# Reading an antibody interface on the molybdopterin synthase sulfur carrier subunit

The target, the molybdopterin synthase sulfur carrier subunit from Gammaproteobacteria: MVQLQFFASIREALGVGDEQLELPEDVRTVMELRYWLQQRSANWDQALSGTNILTAINHELVQGDANITDGDEIAWFPPVTGG

The starting antibody Fv: VH: QVQLQESGPGLVKPSETLSLTCTVSGGSINNEDYLWGWIRQPPGKGLEWIGSINYLGIVNYNPSLKSRVTISVDTSKNQFSLKMNSMTAADTAVYYCARHDGDDDDDDDDDGDLYLQYWGQGTLVTVSS VL: QSALTQPPSVSGAPGQRVAISCTGSSANIGAGRSVHWYQQLPRTAPKLLIYGNSKRASGVPDRFSGSQSGTSASLVITGLQPEDEADYFCQSLDSETYSPVFGTGTKVTVL

The predicted pose of the binder on its target:
């Protein structure tokens, strides 16, 4: 089980801010999980398609295609815009 | 107008932990639009970014300091703080807190180009026995 | 974390033009990241001067201008005045780590 969190414009586009998910068997990284979520609908695909989306695991910003393990909290959010 | 003020001891013994707090006034730290950062400057030297935190407590650290640094946020007190373990004489510096703003250019590739809009006045931390 | 390279010092007489270069890499300026500039007067905190390559912060005179090309940026001060004597730092963003990268700093001396 992992905890998903969506913030700011991503949360607004999806209409959800959090979700508890059992990882699909073939999903083991943040990019694989993002791609899997994008397959849910056109709205999910569009909300998670930005090139500048930031990812955090357990409250720490990650770079590239980081591994996920059971119990992880994974967040997606856009870069800050300064108001 | 947003103001930032550093507070904490000015003298730290070698091997001990530095603990600093930044108090934000004139604006809320519980705001998705900004990051809150710590920067240091050894006397007569350049600027070094230590790390930053957002309102949710998501951190990003300078890789060269990460093993010794913890940054935290307390939105109820409108404060964020820095702890740095295992201080040495090389850590003597003026420590600044600052607010990161993102450049809101409409090009997606330029989103989130961080700059430091507001700085605290800085606090000198000397590491000496 | 790599620093952006600046000349250690530049100088000019009052009324003259000085330019400060800021050289980065393909990981920051060359990746399309903007350059920001800070002025630091003696014994004070840095102050935002230019952001987004060329945008002046509030209250900054128009004799300060910024530009960017390739992996480099430039701050130009025209009509140099005694109060411009300060240290100037450029800053960009490392695209791989999403972290600020500062320049080495330039001391401007007014003759």
């Amino acid at each position: 089980m992992v905890q998903l969190q969506f913030f700011a414009s991503i949360r607004e586009a999806l209409g959800v801010g959090d979700e508890q998910l059992e990882l699909p068997e073939d999903v083991r990284t943040v990019m694989e999980l993002r791609y899997w979520l994008q397959q849910r609908s056109a709205n999910w695909d569009q909300a998670l398609s930005g090139t500048n989306i930031l990812t955090a695991i357990n409250h720490e910003l990650v770079q590239g295609d980081a591994n996920i393990t059971d119990g992880d909290e994974i967040a997606w959010f856009p870069p800050v815009t300064g108001g | 107008q947003v103001q930032l003020q550093e507070s904490g001891p000015g003298l730290v013994k070698p091997s001990e932990t530095l603990s600093l707090t930044c108090t934000v006034s004139g604006g809320s730290i519980n705001n998705e639009d900004y990051l809150w950062g710590w920067i240091r400057q050894p006397p007569g030297k350049g600027l070094e970014w230590i790390g930053s935190i957002n309102y949710l407590g998501i951190v990003n650290y300078n890789p060269s300091l990460k093993s010794r640094v913890t940054i935290s946020v307390d939105t109820s007190k409108n404060q964020f703080s820095l702890k740095m373990n295992s201080m040495t004489a090389a850590d003597t510096a003026v420590y600044y807190c600052a607010r990161h703003d993102g450049d809101d250019d409409d090009d997606d590739d330029d989103d989130g180009d961080l700059y430091l809009q507001y700085w605290g006045q800085g606090t000198l931390v000397t590491v000496s026995s | 974390q790599s620093a952006l390279t600046q000349p250690p010092s530049v100088s000019g007489a009052p009324g003259q033009r000085v330019a400060i270069s800021c050289t980065g890499s393909s990981a920051n300026i060359g990746a399309g990241r903007s350059v920001h500039w800070y002025q630091q007067l003696p014994r004070t905190a840095p102050k935002l001067l230019i952001y987004g390559n060329s945008k002046r912060a509030s209250g900054v005179p128009d004799r300060f201008s910024g530009s960017q090309s390739g992996t480099s940026a430039s701050l130009v001060i025209t009509g140099l005045q005694p109060e411009d004597e300060a240290d100037y730092f450029c800053q960009s963003l490392d695209s791989e780590t999403y972290s600020p990268v500062f320049g080495t700093g330039t001391k401007v001396t007014v003759l």

The site includes target strand residues Phe7, Leu54, Ala56 and Phe77, a loop carrying His59, Glu60, Leu61 and Gln63, and the C-terminal tail from Pro79 onward. Antibody residues are marked VH or VL and numbered sequentially along each chain. All structures and changes in binding described here come from computation, not experiment. Each round mutates the working design, meaning the best one so far.

## Round 1

What comes of VH Leu35Trp + VL Thr97Asn?

The score is about level, so neither mutation is kept. In CDR-H1, leucine touches target Val80, while the larger tryptophan also reaches Leu61 and Phe77. In CDR-L3, asparagine turns a glancing contact with target Gln63 into packing and a backbone hydrogen bond. Added contacts need not improve predicted binding.

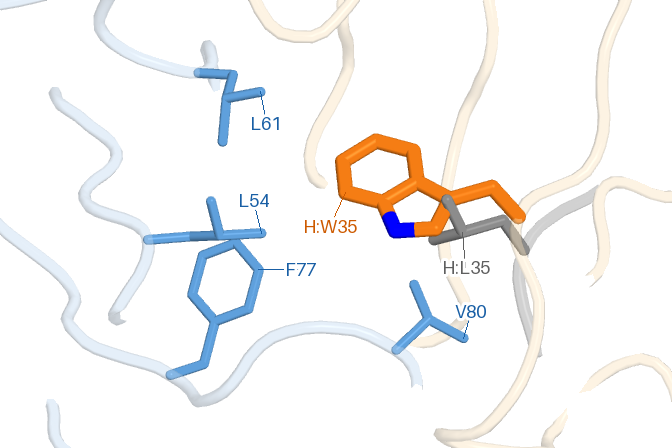
VH Leu35Trp is shown with the old side chain gray, the new one orange, and target Leu54, Leu61, Phe77 and Val80 blue. In every panel, a dashed line is a polar contact in that particular model; the discussion ignores those that don't recur across predictions.

## Round 2

How does VH Asp103Gly fare?

It roughly ties with the working design and is set aside. This CDR-H3 aspartate only grazes target Thr81, and glycine only grazes Gly82. VH Glu32 leaves target Ala8 and VH Asp104 leaves target Thr81, suggesting that both contacts are dispensable.

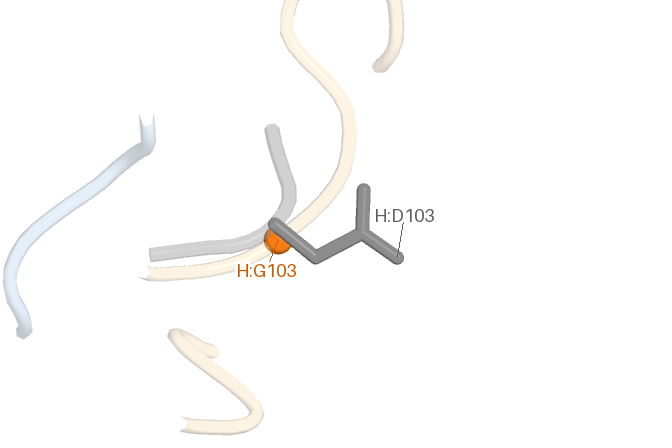
VH Asp103Gly appears with no target residue near enough to draw.

## Round 3

What is the effect of VH Leu56Asp + VH Asn60His?

The pair is inferior by the score. Both CDR-H2 positions keep their partners, VH 56 against target Phe7 and VH 60 against target Leu61. A carboxylate probably suits an aromatic ring less well than leucine does, but the histidine could also be responsible.

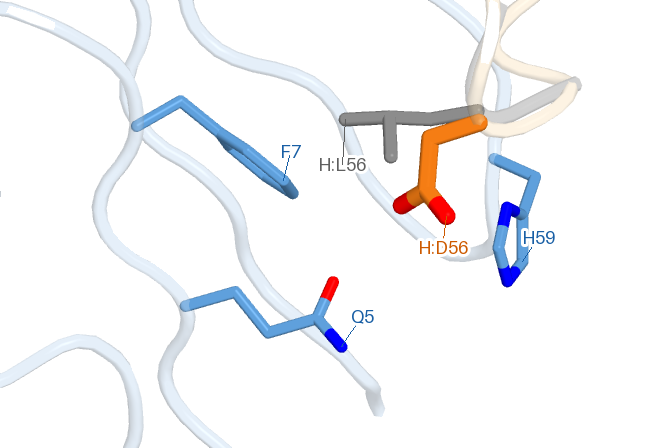
VH Leu56Asp is shown with target Gln5, Phe7 and His59.

## Round 4

Where does VH Asp33Ser + VH Asn60Leu stand?

By the score, it is inferior to the working design. Serine in CDR-H1 preserves the backbone hydrogen bond with target Gly82 but loses aspartate's packing against Gly82 and Gly83. The new leucine keeps target Leu61 and adds Gln63, while VL Tyr98 loses its contact with that Leu61. Either disturbance might account for the decline.

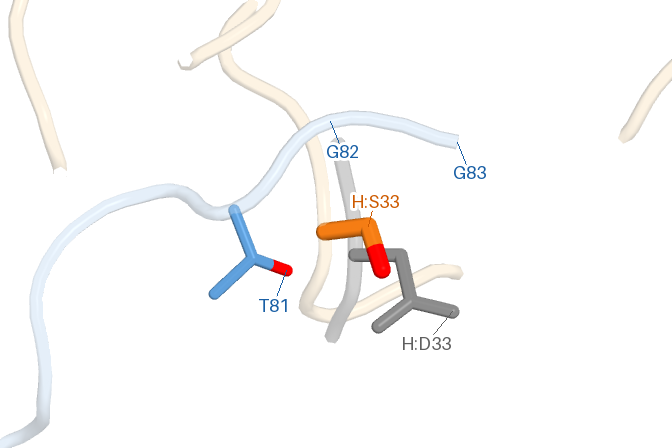
VH Asp33Ser appears beside target Thr81, Gly82 and Gly83.

## Round 5

What does VH Asn60Arg do alone?

The score marks it as inferior. Arginine rests against target Leu61 just as asparagine does, and contacts elsewhere are both gained and lost. A long, charged side chain may fit poorly by this hydrophobic residue. Together with the histidine and leucine variants, this suggests a preference for compact, neutral asparagine, though only arginine is tested alone.

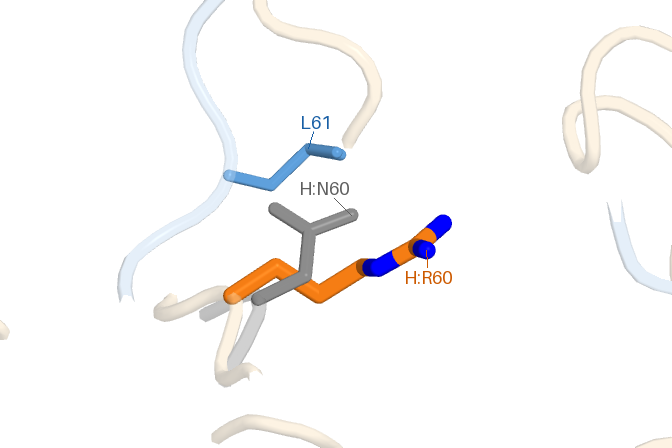
VH Asn60Arg is drawn with target Leu61.

## Round 6

How does VH Tyr55Leu + VL Tyr98Phe compare?

This variant is inferior by the score. VH Tyr55 in CDR-H2 skims target Phe7, whereas leucine finds no lasting partner. VL Tyr98 in CDR-L3 lies against target Leu54, Leu61 and Pro79, and phenylalanine loses Pro79. The hydroxyl may extend the ring's reach, although its effect is not isolated.

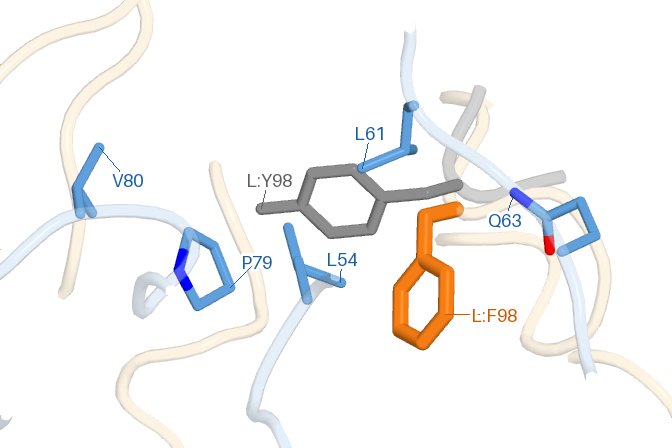
VL Tyr98Phe is shown among target Leu54, Leu61, Gln63, Pro79 and Val80.

## Round 7

What follows from VH Asp33Pro + VH Asp108Gln + VL Tyr98Met?

The result is far inferior by the score. Proline, which restricts the backbone and has no amide hydrogen, loses the hydrogen bond with target Gly82. Methionine keeps target Leu61 but exchanges Leu54 and Pro79 for Gln63. The CDR-H3 glutamine merely brushes target Asn52, where aspartate had no stable contact, so the other mutations seem likelier causes.

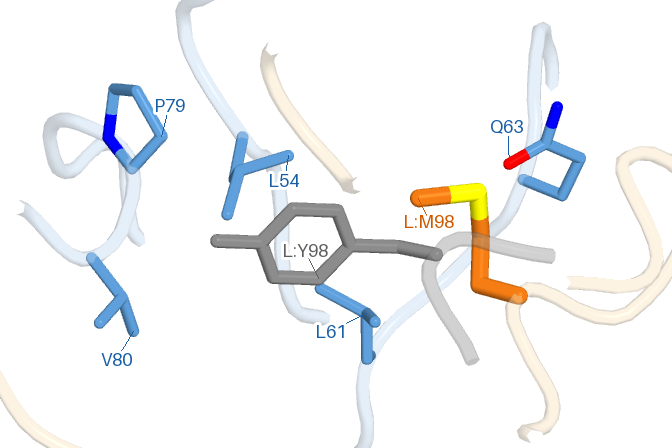
VL Tyr98Met appears with target Leu54, Leu61, Gln63, Pro79 and Val80.

## Round 8

How does VH Asp33Thr + VH Leu35Val + VH Gly102Glu turn out?

It proves inferior by the score. Threonine gives up aspartate's backbone bond with target Gly82, while valine retains leucine's contact with Val80. In CDR-H3, glutamate replaces a glycine that hardly meets the target, contacting its Val80 and hydrogen bonding to its Gly82 backbone. The cost cannot be assigned to any one mutation.

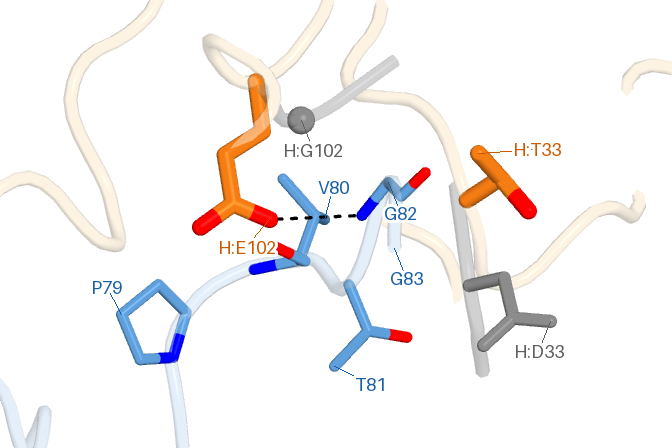
VH Asp33Thr + VH Gly102Glu is shown along target Pro79 through Gly83.

## Round 9

What happens with VH Asp33Lys + VL Thr97Pro?

The working design remains superior by the score. Lysine only skims the target's tail, and the backbone bond with target Gly82 passes from VH 33 to VH Gly102. Proline sits closer to target Gln63 than threonine does, and VL Tyr98 gains a backbone bond to that residue. Lost tail packing, charge reversal or a stiffer CDR-L3 could outweigh these gains.

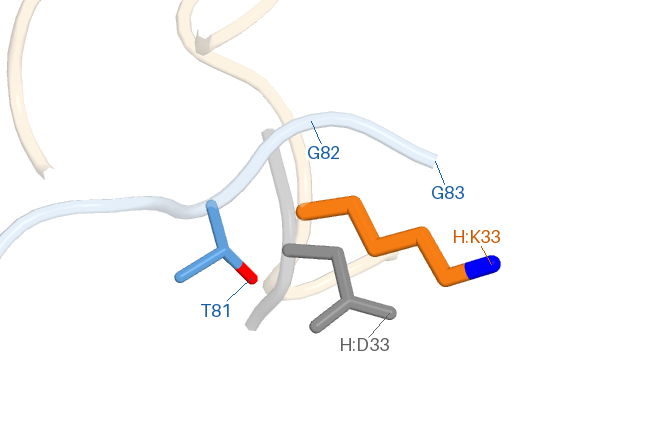
VH Asp33Lys is drawn with target Thr81, Gly82 and Gly83.

## Round 10

What is the outcome of VH Gly102Asn?

Asparagine is inferior to glycine by the score. Where glycine makes only faint contact, it presses against target Val80 and Thr81 and hydrogen bonds to the Val80 backbone. These additions do not explain the decline. Possibly the loop needs glycine's flexibility or small size.

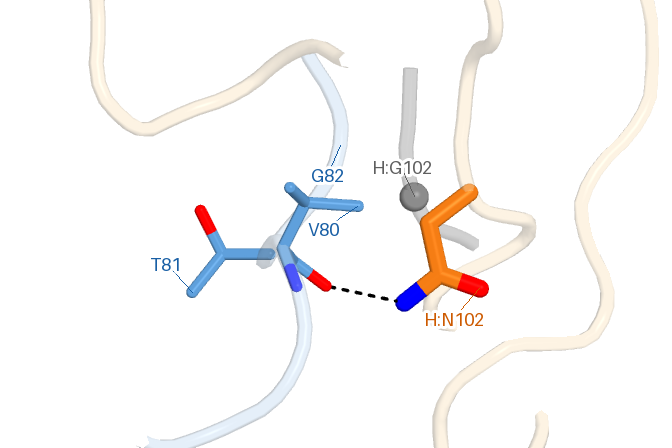
VH Gly102Asn appears beside target Val80, Thr81 and Gly82.

## Round 11

How does VH Gly102Met perform?

By the score, it is far inferior. Methionine also lies against target Val80 and Thr81, but without asparagine's hydrogen bond. Charged, polar and hydrophobic replacements have now all appeared in poorer designs. A side chain here plausibly crowds the tail, with a greater penalty if it cannot satisfy the polar backbone.

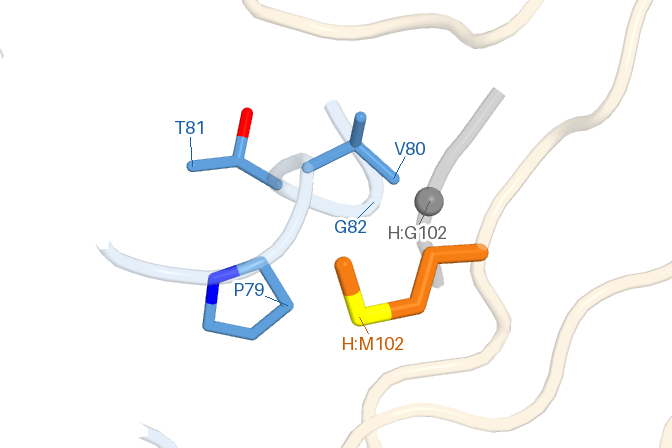
VH Gly102Met is shown with target Pro79 through Gly82.

## Round 12

Where does VH Tyr34Trp + VL Tyr98Phe land?

The combination comes out inferior by the score. Tryptophan in CDR-H1 keeps tyrosine's contact with target Gly82, while phenylalanine again holds Leu54 and Leu61 but loses Pro79. The echo of round 6 strengthens the case for VL Tyr98, though both tests include another mutation.

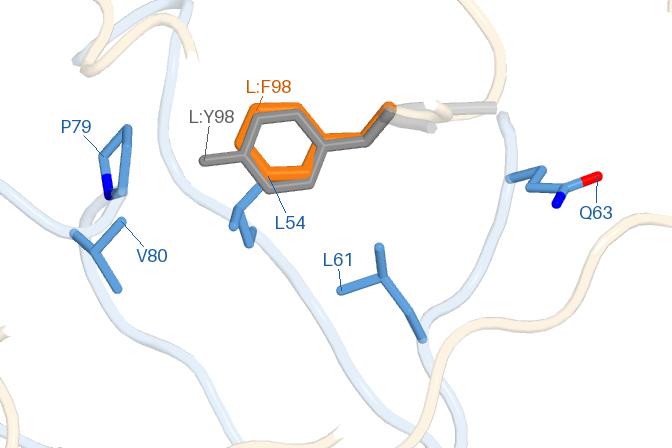
VL Tyr98Phe is drawn with target Leu54, Leu61, Gln63, Pro79 and Val80.

## Round 13

What does VH Asp109Tyr bring?

The score is essentially unchanged, and the working design stays. Aspartate and tyrosine alike only graze target Asn52. This CDR-H3 position seems too peripheral for the choice between charge and an aromatic ring to matter.

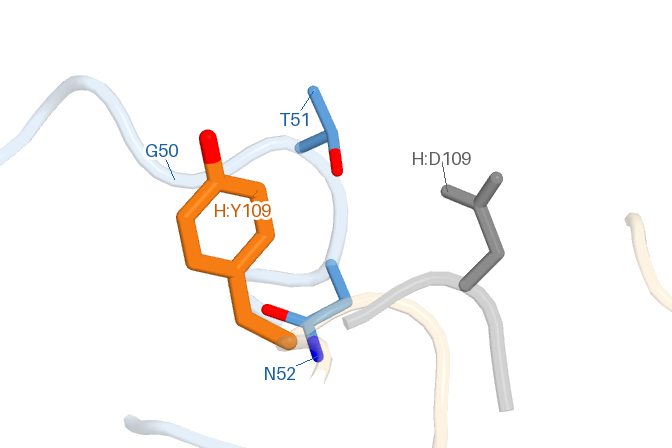
VH Asp109Tyr appears near target Gly50, Thr51 and Asn52, with the old binder overlaid on the new pose.

## Round 14

How does the design respond to VH Asp111Tyr?

The variant is comparable by the score and is not adopted. This CDR-H3 aspartate contacts target Asn52, whereas tyrosine settles against Pro79. Aromatic rings often pair well with proline, but here one contact may simply replace another of similar worth.

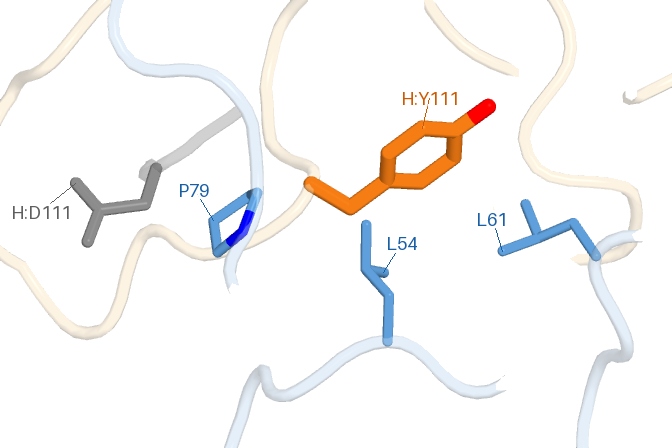
VH Asp111Tyr appears with target Leu54, Leu61 and Pro79, with the old binder overlaid on the new pose.

## Round 15

What comes of VH Asp104Glu + VH Asp110Asn + VL Tyr51Arg?

The set is superior by the score and becomes the working design. In CDR-H3, glutamate loosens aspartate's contact with target Thr81, and asparagine loses a faint touch on target Asn52. Framework position VL 51 has no stable target contact before or after. The contacts do not explain the gain, though a less negative net charge on the antibody might help near this acidic target.

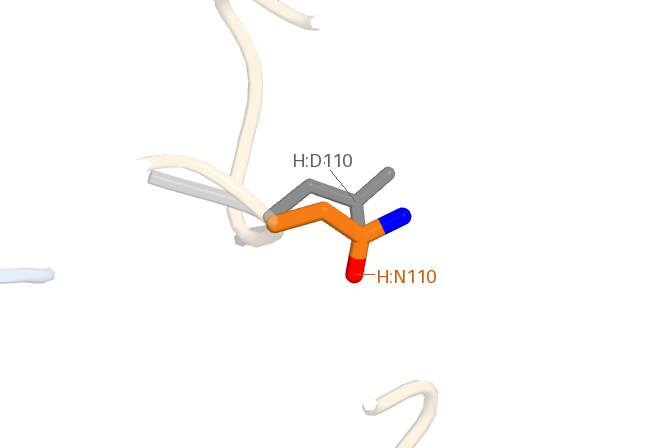
VH Asp110Asn is shown with no target residue close enough to include.

## Round 16

How does VH Gly57Thr fare?

By the score, threonine is superior, and it is carried forward. Glycine in CDR-H2 scarcely reaches target His59, whereas threonine hydrogen bonds to it, as does the backbone of VH Leu56. Giving this histidine polar partners probably helps. Meanwhile, VH Tyr34 leaves target Gly82, whose backbone bond shifts from VH Asp33 to VH Gly102.

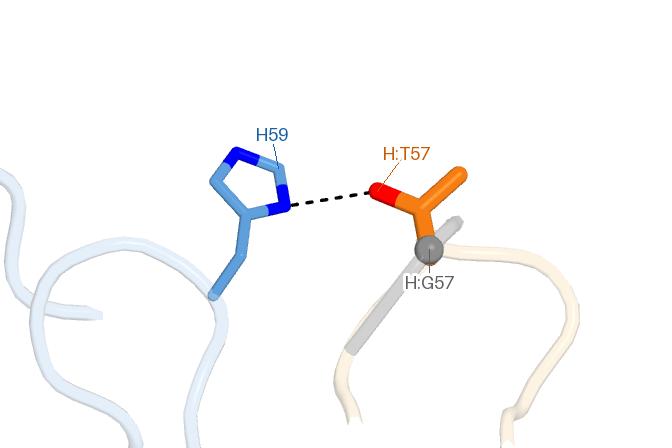
VH Gly57Thr is drawn beside target His59.

## Round 17

What is the effect of VH Asp33Phe + VH Asn54Ile?

The pair scores about even with the working design and is dropped. VH Asp33 now only brushes target Val80, and phenylalanine reaches Gly83. In CDR-H2, isoleucine swaps a faint contact with target Phe77 for one with Val80. VH Glu32 gains a salt bridge with target Arg11, and VH Tyr55 meets target Phe7 and Phe77. However, VH Leu56 leaves Phe7 and the new bonds to target His59 disappear, so gains and losses may cancel.

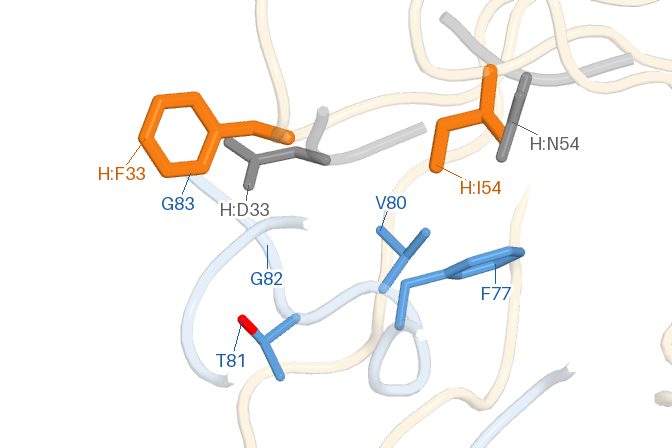
VH Asp33Phe + VH Asn54Ile appears with target Phe77 and Val80 through Gly83.

## Round 18

What happens with VH Leu56Tyr + VH Glu104Asp?

This pair is superior by the score, and both enter the working design. Tyrosine keeps leucine's contact with target Phe7, though the backbone bond from VH 56 to target His59 is lost. The restored aspartate rests against target Gly82, where glutamate only skimmed the tail, and VH Ile58 adds target Phe7 and Leu61. Aromatic pairing and a closer tail fit are both plausible, but neither is isolated.

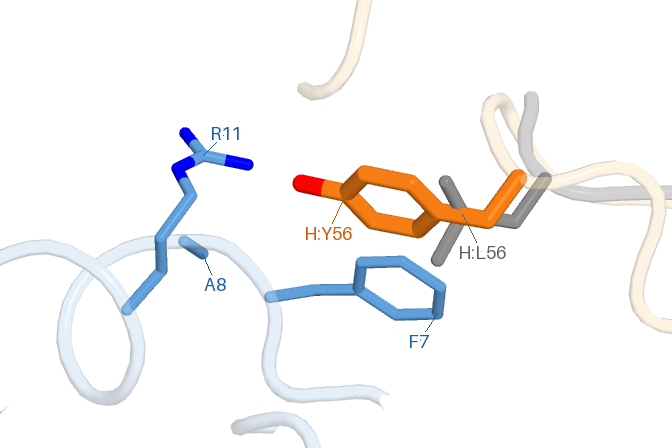
VH Leu56Tyr is shown with target Phe7, Ala8 and Arg11.

## The final design and what the target wants

The best design overall comes from round 18: VH: QVQLQESGPGLVKPSETLSLTCTVSGGSINNEDYLWGWIRQPPGKGLEWIGSINYYTIVNYNPSLKSRVTISVDTSKNQFSLKMNSMTAADTAVYYCARHDGDDDDDDDNDGDLYLQYWGQGTLVTVSS VL: QSALTQPPSVSGAPGQRVAISCTGSSANIGAGRSVHWYQQLPRTAPKLLIRGNSKRASGVPDRFSGSQSGTSASLVITGLQPEDEADYFCQSLDSETYSPVFGTGTKVTVL

It carries VH Leu56Tyr + VH Gly57Thr + VH Asp110Asn + VL Tyr51Arg. It is far superior to the start by the score, and its interface is predicted with confidence.

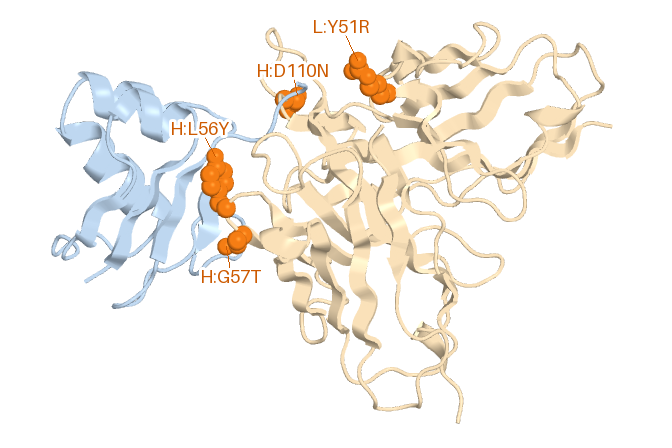
The whole final complex shows the target in pale blue, the binder in pale orange, and side chains that differ from the start as orange spheres.

The predictions favor an interface centered on CDR-H2. VH 56 suits a hydrophobic or aromatic side chain against target Phe7, VH 57 a small hydrogen-bonding one for target His59, and VH 60 asparagine beside target Leu61. VH Ile58 covers the target patch around Ala56 and Phe77, VH Val59 pairs its backbone with target His59 and Leu61, and VH Lys66 forms a salt bridge with target Glu60. These three are never mutated, so their importance is inferred from contacts alone.

Around that core, the predictions favor tyrosine at VL 98, spanning target Leu54, Leu61 and Pro79, and a hydrophobic residue at VH 35 against target Val80. Target Gly82 is met by the backbone of VH Gly102 and by VH Asp104. VH Asn110 and VL Arg51 belong to the favored design, though their separate roles are unknown.

The clearest things to avoid, by these predictions, are a side chain at VH 102 and arginine at VH 60. Aspartate at VH 56 and replacements of VL Tyr98 also look unfavorable, as does changing VH Asp33 while it holds the tail, but that evidence comes from combined mutations.